Researcher: The target is an L,D-TPase catalytic domain-containing protein.

Target sequence: MIIHVPNKNTLIIDEFKLKCSVGKSGLNSNKKEGDHSTPKGLFNLRKLYFRKDRVGIPKCKINKKIIEQDMAWCDDPKHKKYNEEITTNNKNFRENLHRKDHKYDYIISISHNEKKTPGKGSAVFIHLTDDYKPTAGCVTLKKKDFEILLKLIDKKTKIKIG

Starting minibinder: MKLVEIIDLGDEDLKARIVEVKGSNGNTRYRLVAAVKDEDTGEFTNEMLVYHYSSDEEVKMSEEESLRIAREKAERLKSLILGN

All structures and binding effects here are computed rather than measured.

The first mutant is A34M. The binder's Ala34, on strand 3, rests against target Phe16. Does it match, exceed or fall short of the starting design?

Modeller: Its predicted binding falls short. No reliable pose emerges, so I can only infer that methionine is too long for the space beside target Phe16.

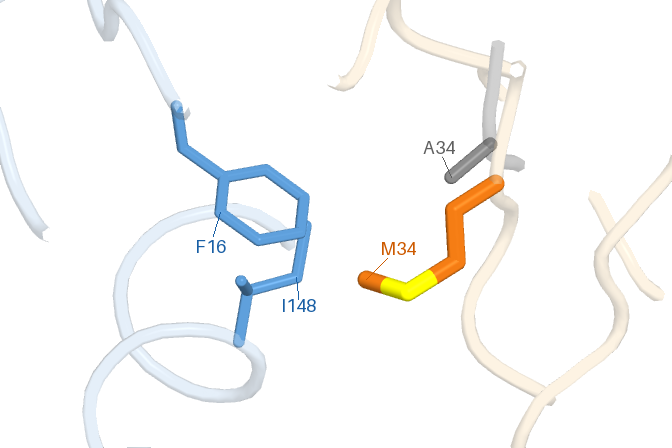
A34M near target Phe16 and Ile148, with the old side chain gray, the new one orange and target residues blue. Throughout, dashed lines are the polar contacts of just the one model drawn; the description keeps to bonds found in a majority of the models.

Researcher: Leu80, on the binder's helix 2, touches target Met1, Asp14 and Leu152. Explain what L80W does to binding.

Modeller: It is predicted to impair binding. The binder can't be placed with confidence, perhaps because the broad indole ring crowds a spot that accommodates leucine.

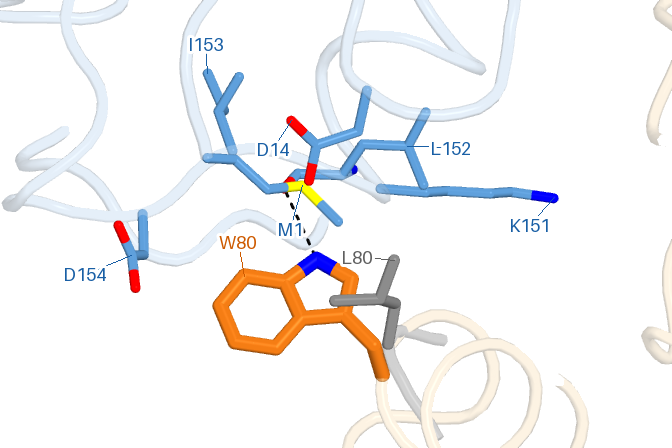
L80W with target Met1, Asp14 and Leu152.

Researcher: I'm thinking about D13E. The binder's loop residue Asp13 only grazes target Lys151. Worth it?

Modeller: Not for binding; little change is expected. Glutamate also just brushes that lysine, so the same charge on a longer side chain seems to add nothing. The starting design stays.

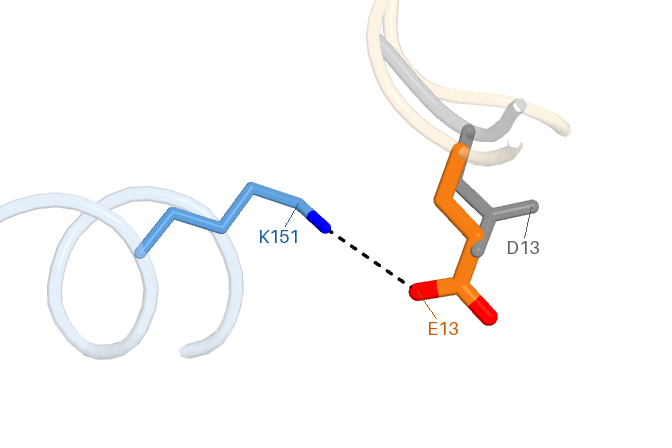
D13E beside target Lys151.

Researcher: Lys73, on the binder's helix 2, lies against target Glu15 and forms a salt bridge with it. Would binding suffer with K73Y?

Modeller: Yes, it is predicted to suffer. There is no dependable pose to inspect, but tyrosine is uncharged, and losing the salt bridge is a plausible cause.

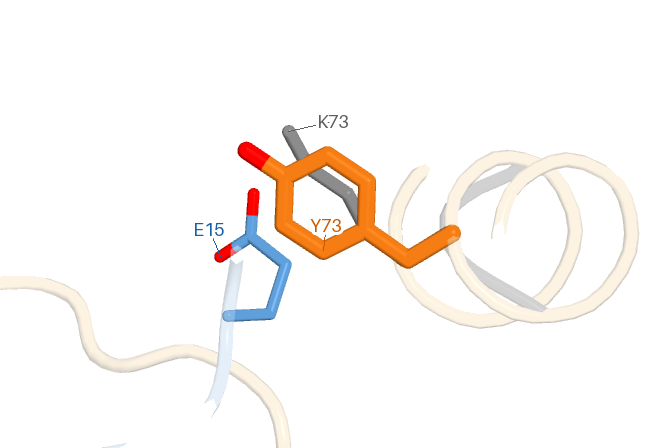
K73Y in an overlay with target Glu15.

Researcher: K73I replaces the same partner of target Glu15 with isoleucine. How does it compare with the starting design?

Modeller: It falls short in predicted binding, again with an uncertain pose. Neither an aromatic nor a branched hydrophobic side chain stands in for lysine, which suggests that the positive charge matters.

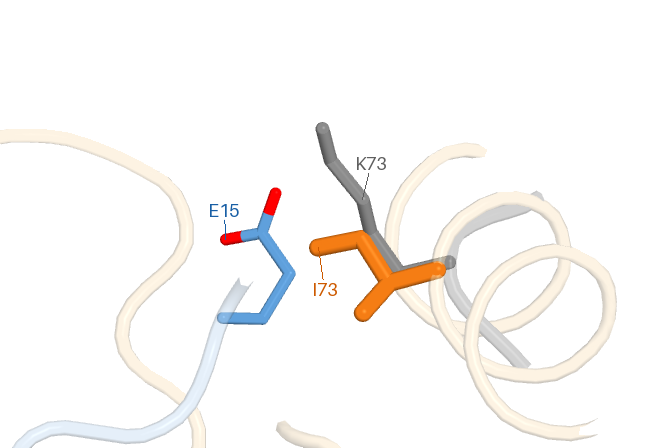
K73I in an overlay with target Glu15.

Researcher: On that binder helix, Arg76 forms a salt bridge with target Asp14, and Leu77 contacts target Phe16. What does R76K+L77Y do?

Modeller: It weakens modelled binding and leaves the placement unresolved. Lysine keeps the charge but has less reach, while tyrosine may crowd target Phe16. Either mutation could be responsible.

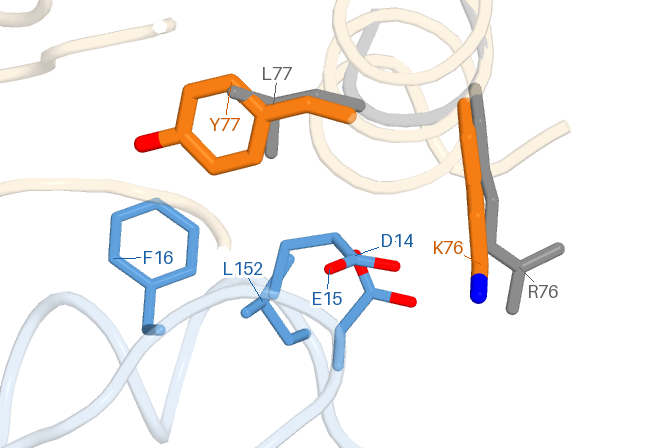
R76K+L77Y in an overlay with target Asp14, Glu15, Phe16 and Leu152.

Researcher: The binder's Met48 sits in a loop, against target Phe16 and Ile148. Is M48S worth making?

Modeller: Probably, yes. A gain in binding is predicted, making this the best design so far. The pose shifts, with Ser48 touching target Lys144 and hydrogen bonding to target Asp145. Binder Glu12 and Asp13 gain salt bridges to target Lys59, while some packing goes, including binder Ala34 against target Phe16. A small polar residue may let the loop settle where methionine could not.

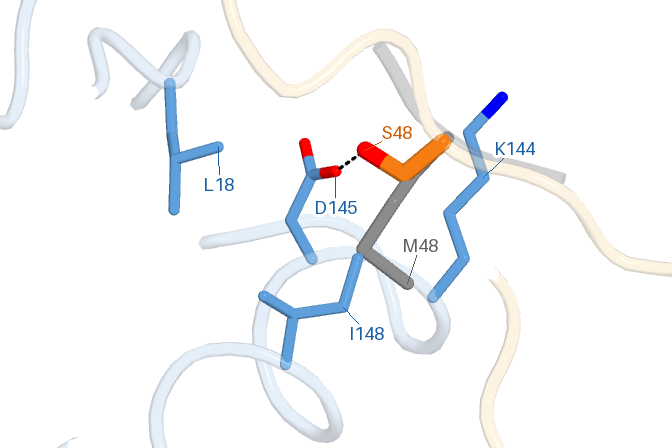
M48S in an overlay with target Leu18, Lys144, Asp145 and Ile148.

Researcher: With M48S carried forward, binder Asp13 forms salt bridges with target Lys59 and Lys151. Would D13V hurt binding?

Modeller: Yes, binding is expected to drop. Valine makes neither bridge and hardly reaches target Lys151. The pose moves, and binder Glu12 also loses its bridge to target Lys59. Since glutamate is tolerated in the starting design, negative charge seems to be the useful feature here.

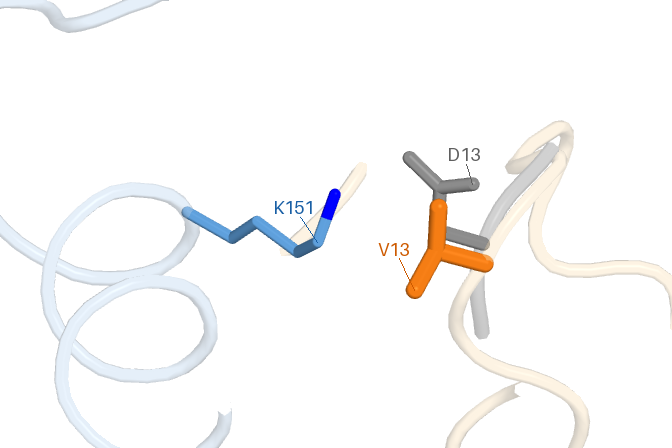
D13V in an overlay with target Lys151.

Researcher: Next is S48K+N84D. Binder Ser48 contacts target Lys144 and Asp145. The binder's last residue, Asn84, hydrogen bonds to target Lys61 and to the target backbone at Lys151 and Leu152. Does this mutant keep up with the best design so far?

Modeller: Its predicted binding falls far short, with no trustworthy pose. The new lysine may be repelled by target Lys144, and aspartate lacks the amide that can donate hydrogen bonds to backbone carbonyls. The two effects can't be separated.

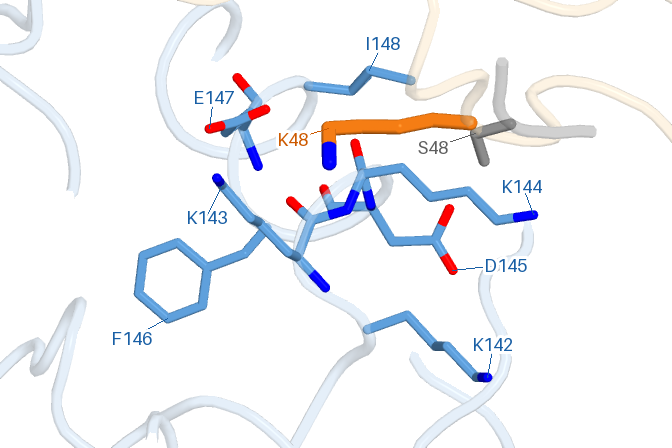
S48K in an overlay with target Lys143, Lys144, Asp145 and Ile148.

Researcher: The binder's loop residue Glu47 hydrogen bonds through its backbone to target Lys144. Explain the effect of E47S.

Modeller: It greatly enhances predicted binding, and joins M48S in the best design so far. Ser47 itself only skims target Lys144, Asp145 and Ile148, so its own contacts don't explain the gain. Elsewhere, binder Asp11, Leu14 and Leu32 now pack against target Lys151, Ile148 and Phe16, respectively, while the bridges to target Lys59 disappear. The smaller residue may allow the surrounding surfaces to fit more closely.

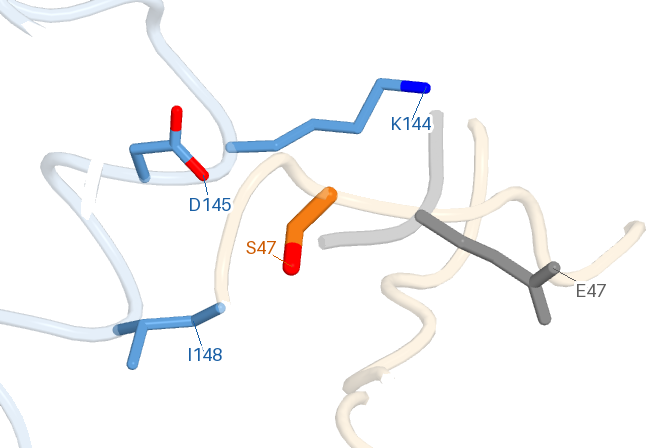
E47S in an overlay with target Lys144, Asp145 and Ile148.

Researcher: What about V50Q+I81W? Binder Val50, in the same loop, pairs backbone to backbone with target Lys17, and Ile81 on helix 2 contacts target Lys151 and Leu152. Worth it?

Modeller: Probably not; binding is predicted to fall sharply. The binder adopts a different pose, with Gln50 hydrogen bonding to target Lys17 and Trp81 lying against target Phe16, Ile148 and Lys151. These contacts may come at the expense of a better overall fit, though neither mutation can be singled out.

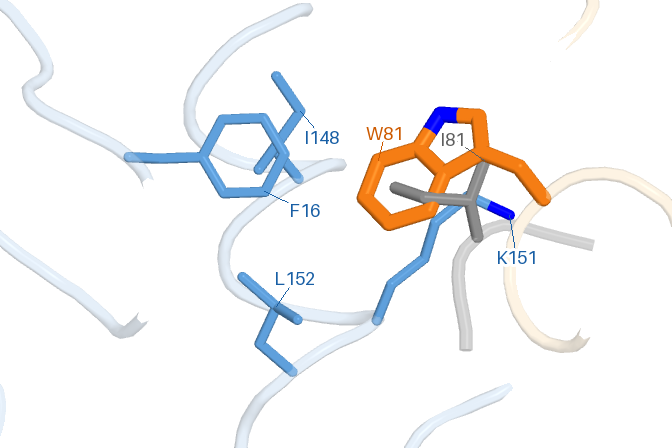
I81W in an overlay with target Phe16, Ile148, Lys151 and Leu152.

Researcher: In the binder's loops, Asp11 has packing and a salt bridge with target Lys151, and His52 leans on target Lys17. If D11E+H52Q were made, would binding suffer?

Modeller: No, predicted binding improves, and both mutations are carried forward. Glu11 keeps its interactions with target Lys151. Gln52 still touches target Lys17 and adds a hydrogen bond between its backbone and that of target Glu15. Binder Asp13 gains a bridge to target Lys151 and binder Leu77 reaches target Leu152, although binder Ile81 loosens its packing. Longer backbone pairing and better charge pairing could both help, but the credit belongs to the pair.

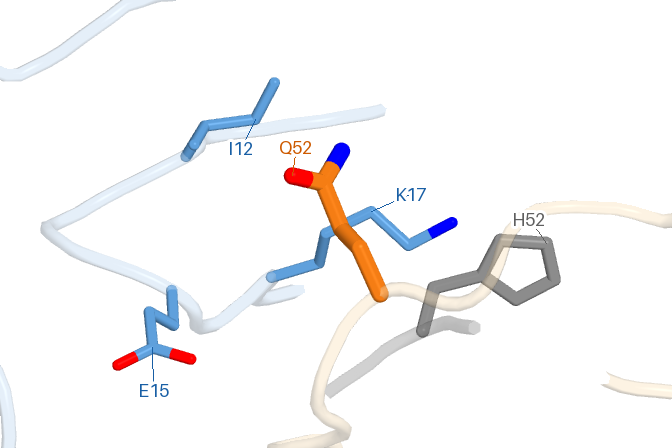
H52Q with target Ile12, Glu15 and Lys17.

Researcher: The binder's loop residue Tyr51 sits against target Phe16. Does Y51E retain, exceed or fall short of the binding of the best design so far?

Modeller: It falls far short in the prediction. Glu51 finds no stable contact, the pose shifts, and binder Glu11 loses its hold on target Lys151. A carboxylate is probably a poor substitute for an aromatic ring beside a nonpolar phenylalanine.

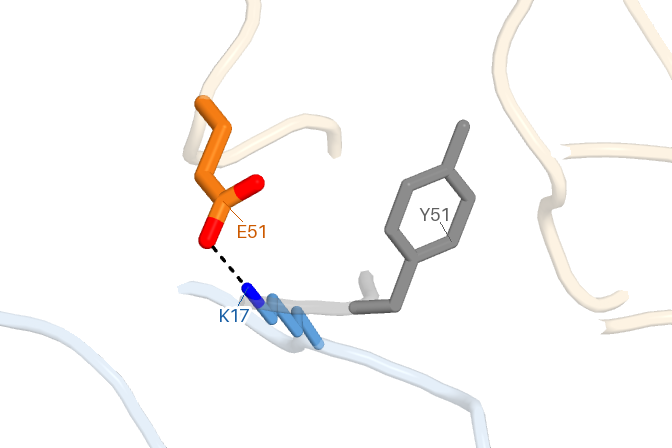
Y51E in an overlay with target Lys17.

Researcher: Leu32, on the binder's strand 3, now makes only glancing contact with target Phe16. What does L32F do?

Modeller: It leaves computed binding about the same, so leucine stays. Phe32 does pack against target Phe16, but binder Leu80 loses contact with that ring, and binder Gln52 loses its backbone bond to target Glu15. The gains and losses may cancel.

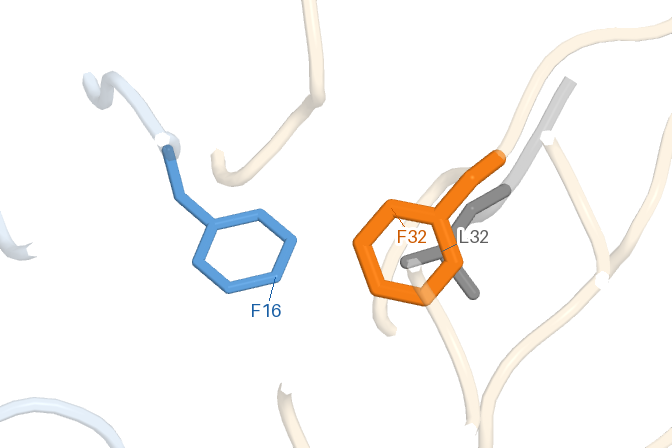
L32F beside target Phe16.

Researcher: I'm considering A34K+I81W. Binder Ala34 scarcely meets target Ile148, and binder Ile81 only brushes target Lys151 and Leu152. Is that worthwhile?

Modeller: Probably not; a large loss of binding is predicted, and the pose is uncertain. Lysine may bring charge into a nonpolar patch, and tryptophan may be too bulky. Both mutants containing I81W fare badly, but neither isolates it.

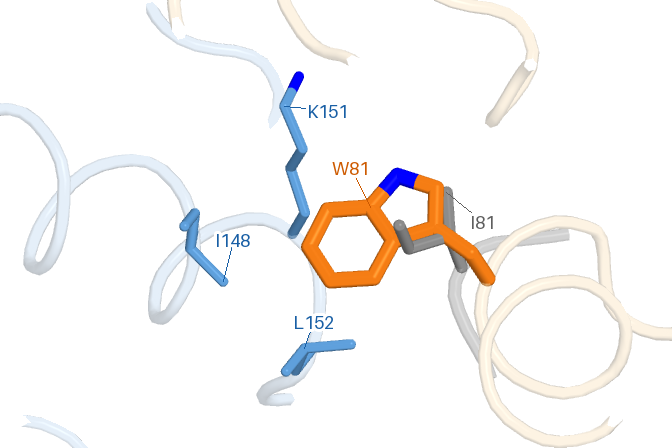
I81W in an overlay with target Ile148, Lys151 and Leu152.

Researcher: Binder Gln52 pairs with the backbone of target Glu15 and touches target Lys17, while binder Ile81 grazes target Lys151 and Leu152. Would Q52E+I81E cost any binding?

Modeller: Yes, modelled binding declines. Glu52 forms a salt bridge with target Lys17, but Glu81 stays at the fringe without one. Binder Glu11 and Val50 lose their packing against target Lys151 and Lys17, respectively, and binder Asn84 loses a hydrogen bond to the backbone of target Ile153. The new bridge apparently doesn't repay those losses, whichever mutation causes them.

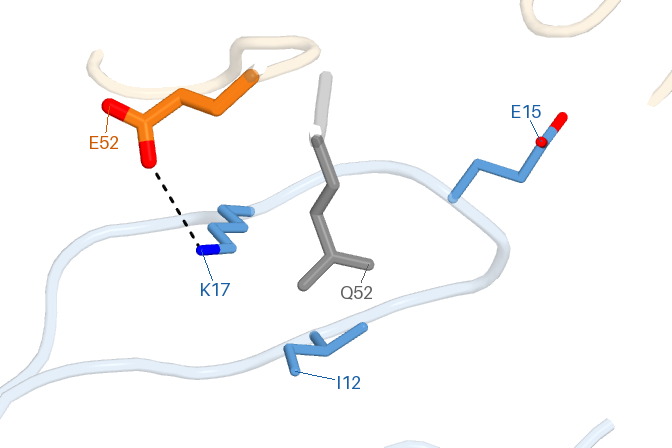
Q52E with target Ile12, Glu15 and Lys17.

Researcher: Which design comes out best overall?

Modeller: The one carrying D11E+E47S+M48S+H52Q. Its predicted binding is far better than the starting design's, and its interface is modelled with confidence.

Final sequence: MKLVEIIDLGEEDLKARIVEVKGSNGNTRYRLVAAVKDEDTGEFTNSSLVYQYSSDEEVKMSEEESLRIAREKAERLKSLILGN

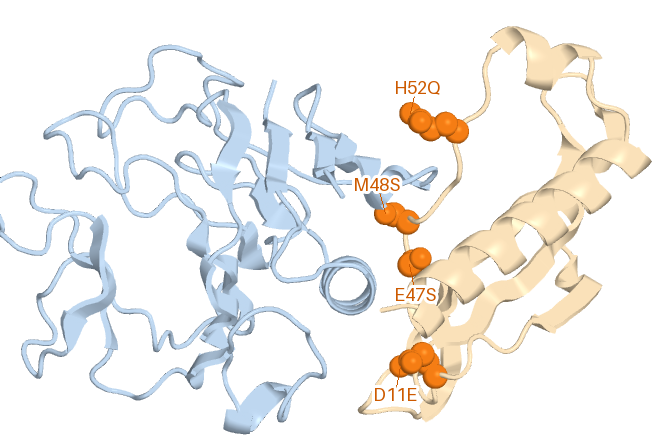
The final complex, with the target pale blue, the binder pale orange and side chains that differ from the start as orange spheres.

Researcher: What does this target want from a binder?

Modeller: The predictions favor a nonpolar center, with binder Leu14, Val36, Leu49, Tyr51, Leu77 and Leu80 covering the patch around target Phe16 and Ile148. Around it they favor complementary charges: binder Lys73 and Arg76 facing target Glu15 and Asp14, and acidic residues at binder positions 11 and 13 facing target Lys151.

They also favor small polar serines at binder positions 47 and 48, the latter hydrogen bonding to target Asp145. The backbones of binder Val50 and Gln52 pair with target Lys17 and Glu15, and the amide of binder Asn84 bonds to the target backbone at Lys151 and Ile153.

On the binder, the predictions argue against removing the charge at 13 or 73, putting an acid at 51, or adding bulk at 34 or 80. Tryptophan at 81 is also suspect, though it appears only in paired mutations. An extra contact or salt bridge seems to help only if the rest of the interface still fits.